Antibody Fv variants against a bacterial Rieske domain-containing protein

The target was a bacterial Rieske domain-containing protein, possibly a single domain of it, with the sequence: MARCEVCGNEYDKAFTVEMAGERHVFDSFECAIHAVAPRCAHCGCRVIGHGVEKDGVIFCCAHCAAQEGVEQLKDRV

The starting Fv, numbered sequentially along each chain, was: VH: QVQLVQSGAEVKKPGASVKVSCKASGYTFTDYDIHWVRQAPGQGLEWMGYIQPKYGKAKYNEKFKGKATMTSDTSASTAYMELSSLRSDDTAVYYCARNKVDRFLFPYWGQGTTVTVSS VL: DIVMTQSPSTLSASVGDRVTITCKASQSIGIDLAWYQQKPGKAPKLLISDASALQSGVPSRFSGSGSGTEFTLTISSLQPDDFATYFCQQTDLLPLTFGQGTKLEIK

In silico complex, binder last:
């Protein structure tokens, strides 16, 4: 049994995600996405799909990248 | 253990500038962002923006664009915030805070730097 | 910008009391809400994330609830160490915003 760090539910099928040397325990992919999905550098929204990227900085779309002055976009996925 | 140590208190006259430092230890500096939060005397907390040391990119709360400049020196594991054209209403405690990866949560804070602007 | 409004601004209570502090968001933020405790001259301390997830080392008398636009922080039995100012913060969108604070005072 392990406790989800988002909803607090104890679940025998809980799973671990390791990111940047930190361990996170979740009971569902919804909770995992909520906690660890990257955030758009312009608006702050969660980026669940691939997004767009410039020099390692992630944006949810080309519009948000343009708002931060980014013109050359690279799909690294 | 994660630690953020800020530079000491500053007293400035209107029109001057000030640069506050935030030295990080206990973690890989480029793996996390440093946010800046201010608190005027007797007031609440106000988010100013952040620097991403890994990419050298800052994002500002629109309210502080032109007032604040956020930078970092990766070799010194130190973030900086410079405030320009100081006014009396810039008098506040300025905190640096480290986020949790991919989160807008602040489990670690510096001790705060008091900036006093008086004529 | 998402405006966070706390009530009450000041709360007087005695050791052993149950207290509730409310935080309202100007638009739905799901469960993207954190609570902080701040004592005079000190930096804020993160208590709760995701509206209800208690941070490590925080006493179990603290609890959070709510979703969407309305959230509460509850202290089930006040201890002397709990007299402080409490802030909510939305963690949904930039710019990040805090409630104005609730000062919890000894009666």
């Amino acid at each position: 049994m392990a406790r989800c760090e988002v909803c607090g539910n104890e679940y025998d099928k809980a799973f671990t995600v390791e990111m940047a040397g930190e361990r996170h325990v979740f009971d569902s992919f919804e909770c995992a996405i909520h906690a660890v999905a990257p955030r758009c550098a312009h608006c702050g929204c969660r980026v669940i799909g691939h997004g767009v990227e410039k020099d390692g900085v992630i944006f949810c779309c080309a519009h948000c990248a343009a708002q931060e002055g980014v013109e050359q976009l690279k799909d690294r996925v | 253990q994660v630690q953020l140590v800020q530079s000491g208190a500053e007293v400035k006259k209107p029109g001057a500038s000030v640069k506050v430092s935030c030295k990080a230890s206990g973690y890989t500096f480029t793996d996390y962002d440093i946010h800046w939060v201010r608190q005027a005397p007797g007031q609440g907390l106000e988010w100013m923006g952040y620097i991403q040391p890994k990419y050298g990119k800052a994002k500002y709360n629109e309210k502080f664009k032109g007032k604040a400049t956020m930078t970092s020196d990766t070799s010194a594991s130190t973030a900086y915030m410079e405030l320009s054209s100081l006014r009396s209403d810039d008098t506040a405690v300025y905190y640096c805070a480290r986020n949790k990866v991919d989160r807008f949560l602040f489990p670690y804070w510096g001790q705060g730097t008091t900036v006093t602007v008086s004529s | 910008d998402i405006v966070m409004t706390q009530s009450p601004s000041t709360l007087s209570a005695s050791v052993g009391d149950r207290v509730t502090i409310t935080c309202k968001a100007s638009q739905s933020i799901g469960i993207d809400l954190a609570w902080y405790q701040q004592k005079p001259g000190k930096a804020p301390k993160l208590l709760i994330s995701d509206a209800s997830a208690l941070q490590s080392g925080v006493p179990s008398r603290f609890s959070g609830s709510g979703s969407g636009t309305e959230f509460t922080l509850t202290i089930s039995s006040l201890q002397p160490d709990d007299f402080a100012t409490y802030f909510c913060q939305q963690t949904d969108l930039l710019p990040l915003t805090f409630g104005q604070g609730t000062k919890l005072e000894i009666k």

All structures and statements about binding in this account came from computation rather than from experiment.

The first candidate combined D to Y at VL position 32, in CDR-L1, with S to D at VL position 52, in CDR-L2. Against the target, this variant was predicted to perform worse than the starting design, which served as the baseline. Neither design could be placed reliably on the target, so contacts offered no explanation, and the effects of the two substitutions could not be separated. Neither was kept.

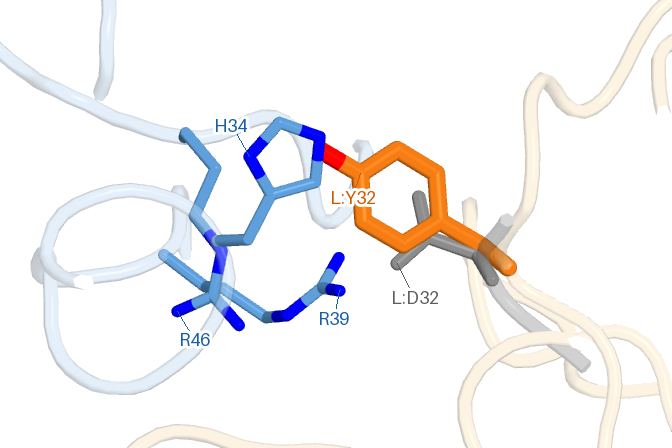
D to Y at VL position 32, with the old side chain in gray, the new one in orange and target residues H34, R39 and R46 in blue. Dashes in these pictures mark polar contacts in a single prediction; the text follows the consensus of the predictions, so the two can differ.

Due to Y to K at VH position 55, in CDR-H2, the modelled interaction was undermined. The substitution exchanged an aromatic ring for a flexible, positively charged side chain, but the binding mode was too uncertain to show which property mattered. The tyrosine stayed.

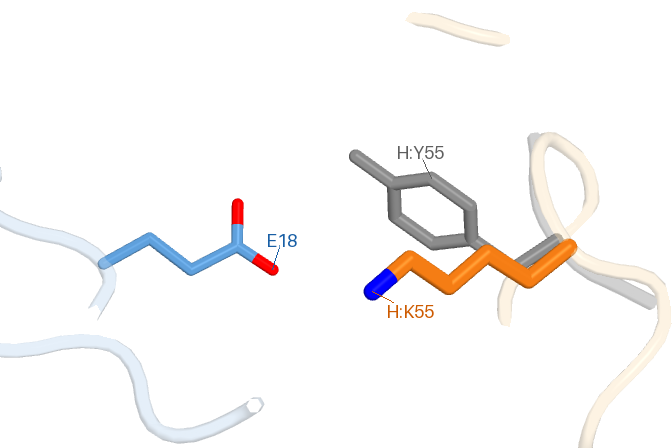
Y to K at VH position 55, with target E18 and the old binder superimposed on the new pose.

F to W at VH position 104, in CDR-H3, rendered the binder less potent in the prediction. Tryptophan preserved the aromatic character while adding bulk and a hydrogen-bond donor. With no dependable model of either complex, the loss went unexplained, and the baseline was unchanged.

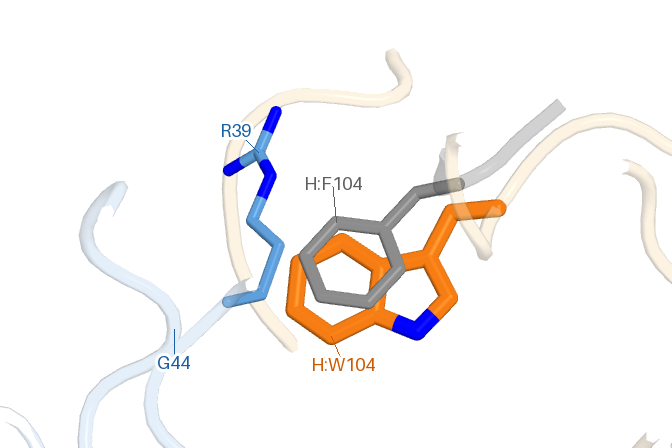
F to W at VH position 104, shown with target R39 and G44.

The next candidate carried Y to R at VH position 55, which was expected to leave the binder holding the target less tightly. Arginine thus fared as lysine had and was also set aside. Together they suggested that a long cationic side chain did not suit this position, although no trustworthy contacts supported that inference.

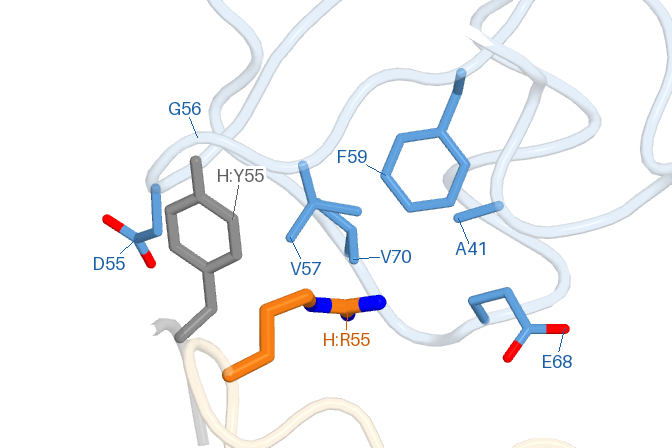
Y to R at VH position 55, with target residues including D55, G56, V57 and E68.

Against the target, the variant with I to N at VL position 31 was computed to perform worse than the baseline. A branched hydrophobic residue in CDR-L1 had given way to a polar amide of similar size. The placement of the Fv remained unresolved, as did the cause, and isoleucine was retained.

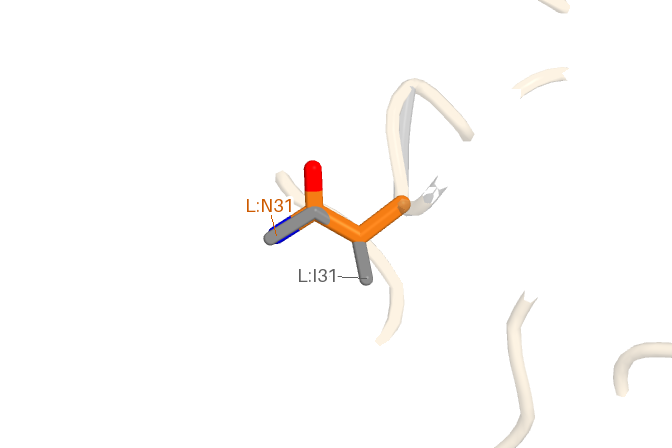
I to N at VL position 31, with the old binder overlaid on the new pose and no target residue near enough to draw.

With D to T at VL position 32, the predicted interaction was weakened. Both replacements of this aspartate had now accompanied a loss, this time without a second substitution. That hinted at a role for the negative charge, though the uncertain models could not identify its partner. The baseline kept VL D32.

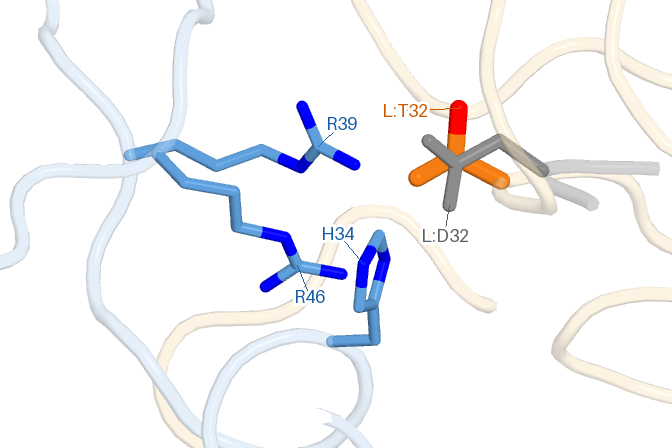
D to T at VL position 32, shown with target H34, R39 and R46.

L to F at VL position 93, in CDR-L3, was predicted to make the binder less potent. The side chain remained hydrophobic but became larger and aromatic. No reliable structure showed whether size or shape was responsible, and the substitution was dropped.

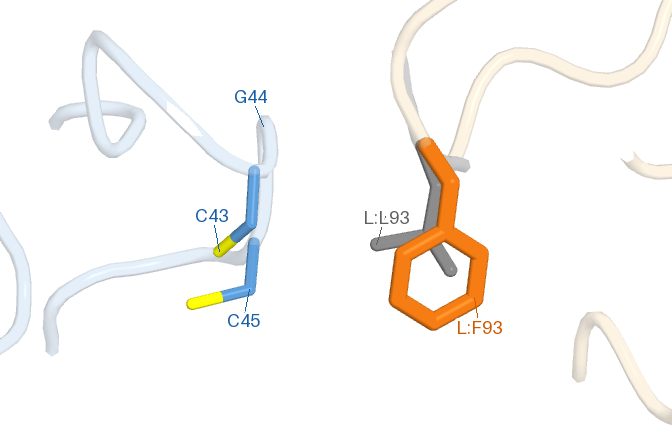
L to F at VL position 93, shown with target C43, G44 and C45.

Another candidate paired Y to K at VH position 55 with V to N at VH position 101, in CDR-H3. Judging by the computation, the pair probably left the binder attached less tightly. The lysine had already been unfavorable alone, and the binding mode was again unclear, so little could be concluded about the asparagine. The starting design remained the baseline.

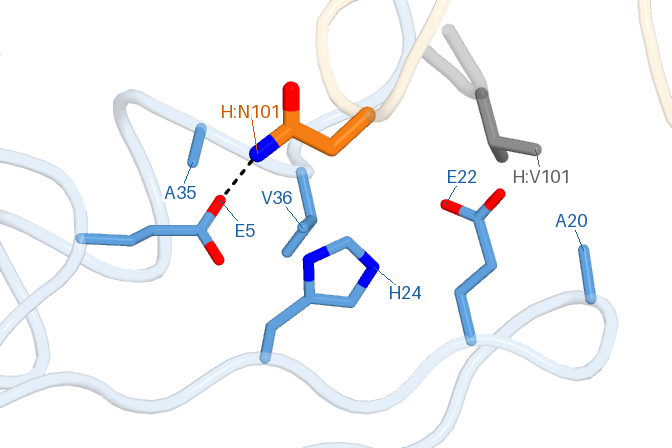
V to N at VH position 101, with target residues including A20, E22, H24 and V36.

Against the target, the variant with L to T at VL position 94 performed worse than the baseline in the modelling. Threonine offered less nonpolar surface in CDR-L3 and added a hydroxyl group, but without a settled orientation the loss could not be traced to any contact. Leucine was kept.

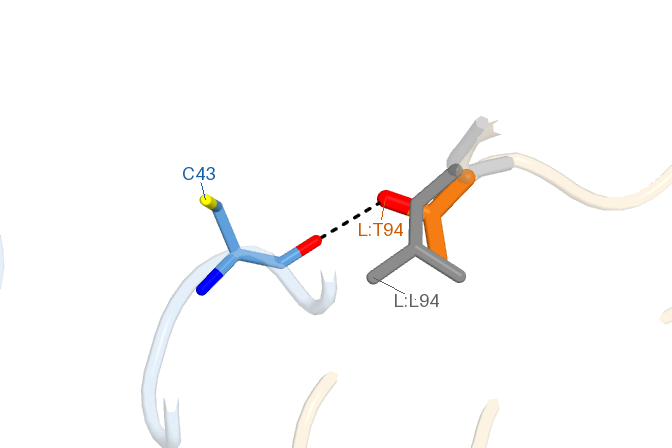
L to T at VL position 94, with target C43 and the old binder superimposed on the new pose.

Due to Y to H at VH position 55 together with D to N at VH position 102, the predicted interaction was greatly reinforced. Whereas the baseline had no well-defined binding mode, this candidate could be placed on the target. In CDR-H2, VH H55 hydrogen-bonded to the backbone of target D55 and G56 and lay against G56 and V57, where a loop ran into a strand. In CDR-H3, VH N102 hydrogen-bonded to the backbone of target V36, at the end of a helix, and rested on V36, A37 and P38.

Both new side chains therefore engaged the target's main chain. A compact imidazole may have fitted a bonding geometry that the longer tyrosine, lysine and arginine could not, and asparagine could donate a hydrogen bond to a backbone carbonyl where a charged aspartate could not. This candidate did not reveal how the gain was shared between them. Both were carried forward in the new baseline.

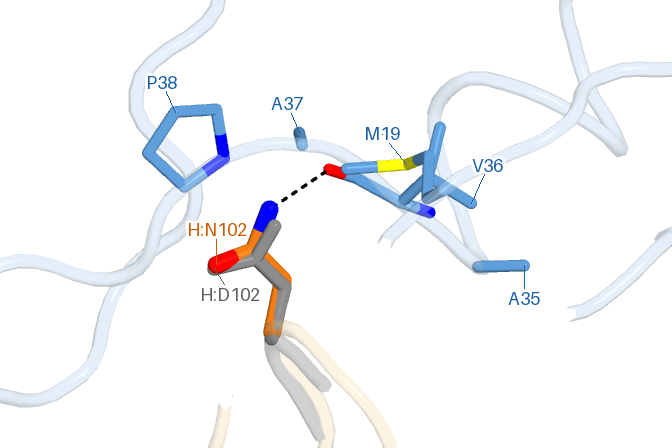
D to N at VH position 102, shown with target M19, A35, V36, A37 and P38.

Reverting N to D at VH position 102, along with D to S at VL position 92, rendered the binder less potent than the new baseline in the prediction. The restored aspartate still lay against target V36, A37 and P38 but lacked the hydrogen bond to the V36 backbone. VL position 92, in CDR-L3, bonded to target R39 through its own backbone and continued to do so as serine. The missing bond at VH position 102 was thus the likelier cause, although removing a negative charge near R39 could also have contributed. Neither substitution was adopted.

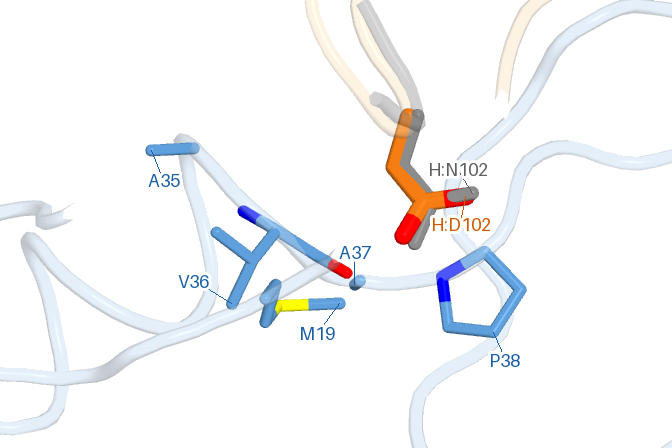
N to D at VH position 102, shown with target M19 and A35 to P38.

N to M at VH position 102, made alone, was expected to leave the binder holding the target less tightly. Methionine kept contact with target V36 and P38 and reached M19, but gave up A37 and the hydrogen bond to the V36 backbone. The new hydrophobic contact apparently did not compensate. Since aspartate and methionine both lacked that bond, the amide seemed to be what suited this site, and asparagine remained.

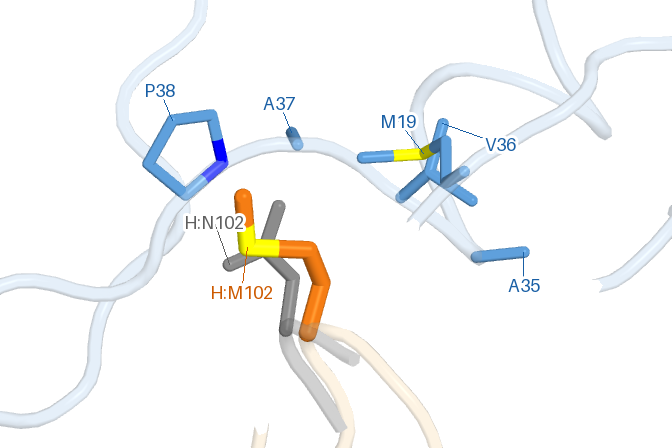
N to M at VH position 102, with target residues including M19, V36 and P38.

Against the target, the variant with K to F at VH position 57, in CDR-H2, was predicted to perform better than the baseline. Lysine had touched only target V57, whereas phenylalanine also met A41, F59 and E68. In addition, VH Y50 gained a hydrogen bond to the backbone of target A41. The ring plausibly suited this largely nonpolar patch better than a flexible, charged chain and may have helped to seat the surrounding loop. This candidate became the baseline.

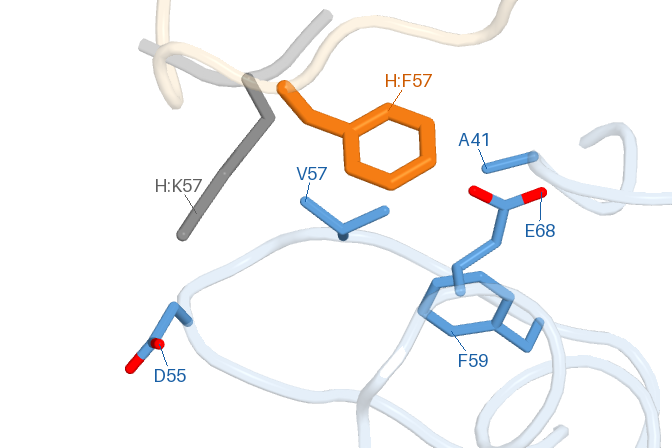
K to F at VH position 57, shown with target A41, D55, V57, F59 and E68.

Due to K to L at VH position 59 combined with F to D at VH position 104, the computed interaction was undermined. In CDR-H2, VH K59 had formed a hydrogen bond with target H42 and a salt bridge with E68, while leucine touched both residues but could make neither bond. In CDR-H3, VH F104 had rested against target R39 and G44, while aspartate only grazed R39 and formed no salt bridge despite its complementary charge. Either loss could have accounted for the result, and both original residues were retained.

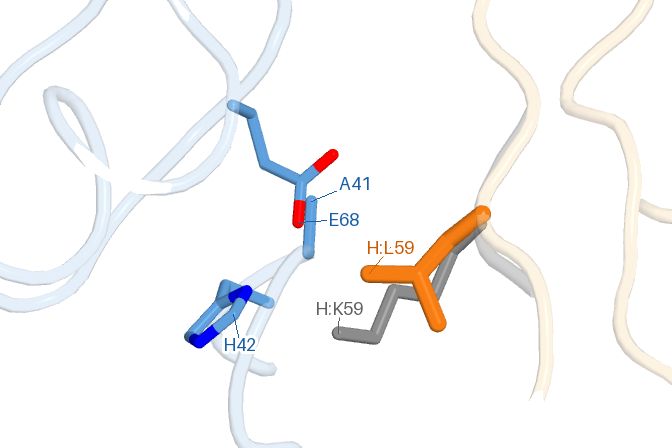
K to L at VH position 59, shown with target A41, H42 and E68.

R to G at VH position 103, in CDR-H3, was predicted to render the binder more potent. Arginine had made a salt bridge with target E5 and touched A35, and glycine made no consistent contact, so the position itself did not explain the gain. Nearby, however, VH K100 took over the salt bridge with target E5, and VH V101 came to rest on target H24. Removing a bulky side chain, or freeing the backbone, may have allowed the loop to settle more favorably. The glycine entered the baseline.

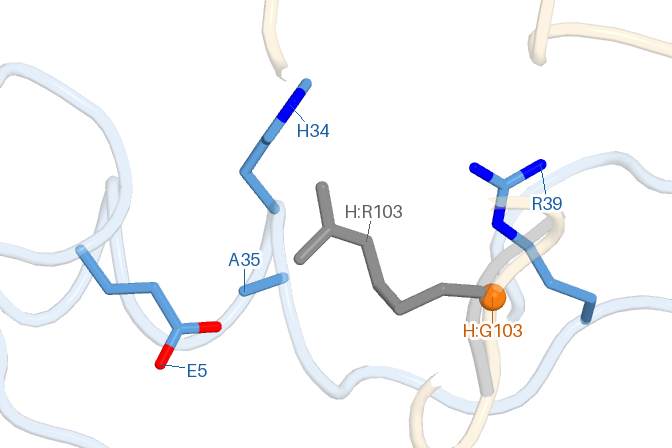
R to G at VH position 103, shown with target E5, H34, A35 and R39.

According to the modelling, L to V at VL position 93 probably left the binder holding the target about as tightly as before. Leucine had lain against target C45, while the shorter valine only brushed C43. The C45 contact therefore seemed to contribute little, although the loss with phenylalanine in the starting design suggested that not every hydrophobic residue would serve. The baseline kept leucine.

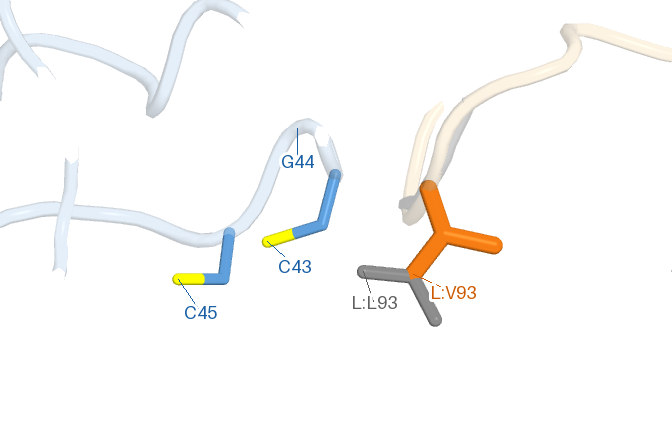
L to V at VL position 93, shown with target C43, G44 and C45.

The best design overall carried four substitutions, all in VH: Y to H at position 55, K to F at position 57, D to N at position 102 and R to G at position 103. It was predicted to bind far better than the starting design, with a confidently modelled interface. Its sequence was: VH: QVQLVQSGAEVKKPGASVKVSCKASGYTFTDYDIHWVRQAPGQGLEWMGYIQPKHGFAKYNEKFKGKATMTSDTSASTAYMELSSLRSDDTAVYYCARNKVNGFLFPYWGQGTTVTVSS VL: DIVMTQSPSTLSASVGDRVTITCKASQSIGIDLAWYQQKPGKAPKLLISDASALQSGVPSRFSGSGSGTEFTLTISSLQPDDFATYFCQQTDLLPLTFGQGTKLEIK

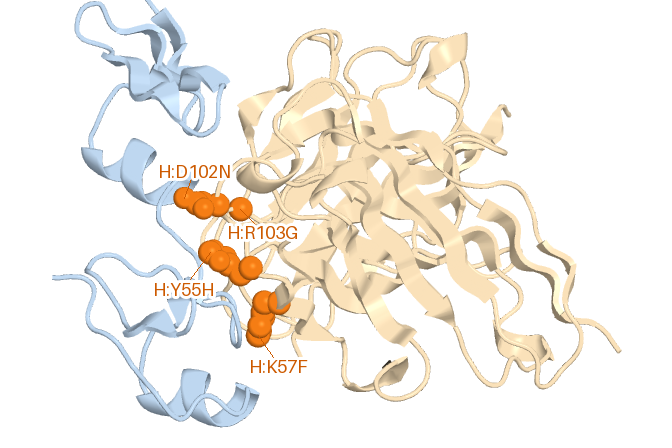
The final complex, with the target in pale blue, the binder in pale orange and the side chains that differ from the start as orange spheres.

Taken together, the predictions favored compact hydrogen-bonding side chains facing the target's backbone, namely asparagine at VH position 102 for target V36 and histidine at VH position 55 for target D55 and G56, although the histidine was never tested alone. Nonpolar packing came from VH F57 on the patch around target A41, V57 and F59, from VH F104 on target R39 and G44, and from VH V101 on target M19 and H24. In the final model VL I31 lay against target H34 and VL L94 against target C43 and G44, which may in hindsight explain the losses with polar replacements.

Charged target residues were matched by opposite charges. VL D32 formed salt bridges with target R39 and R46 and a hydrogen bond with H34, while VH K59, R98 and K100 paired with target E68, E22 and E5, respectively. Further hydrogen bonds came from VH Y32 and Y50, from VL D50 and from the CDR-L3 backbone. At VH position 103, glycine was preferred to arginine even though it made no lasting contact.

The predictions argued against lysine or arginine at VH position 55, methionine at VH position 102, larger aromatic residues at VH position 104 and VL position 93, small polar residues at VL positions 31 and 94, and loss of the acid at VL position 32. Except for the methionine, these were tested only in the poorly placed starting design. Aspartate at VH position 102 or 104 and leucine at VH position 59 were disfavored only in paired substitutions. Overall, the models favored a binder that bonded to the target's exposed backbone, covered its nonpolar patches and kept its charged residues paired.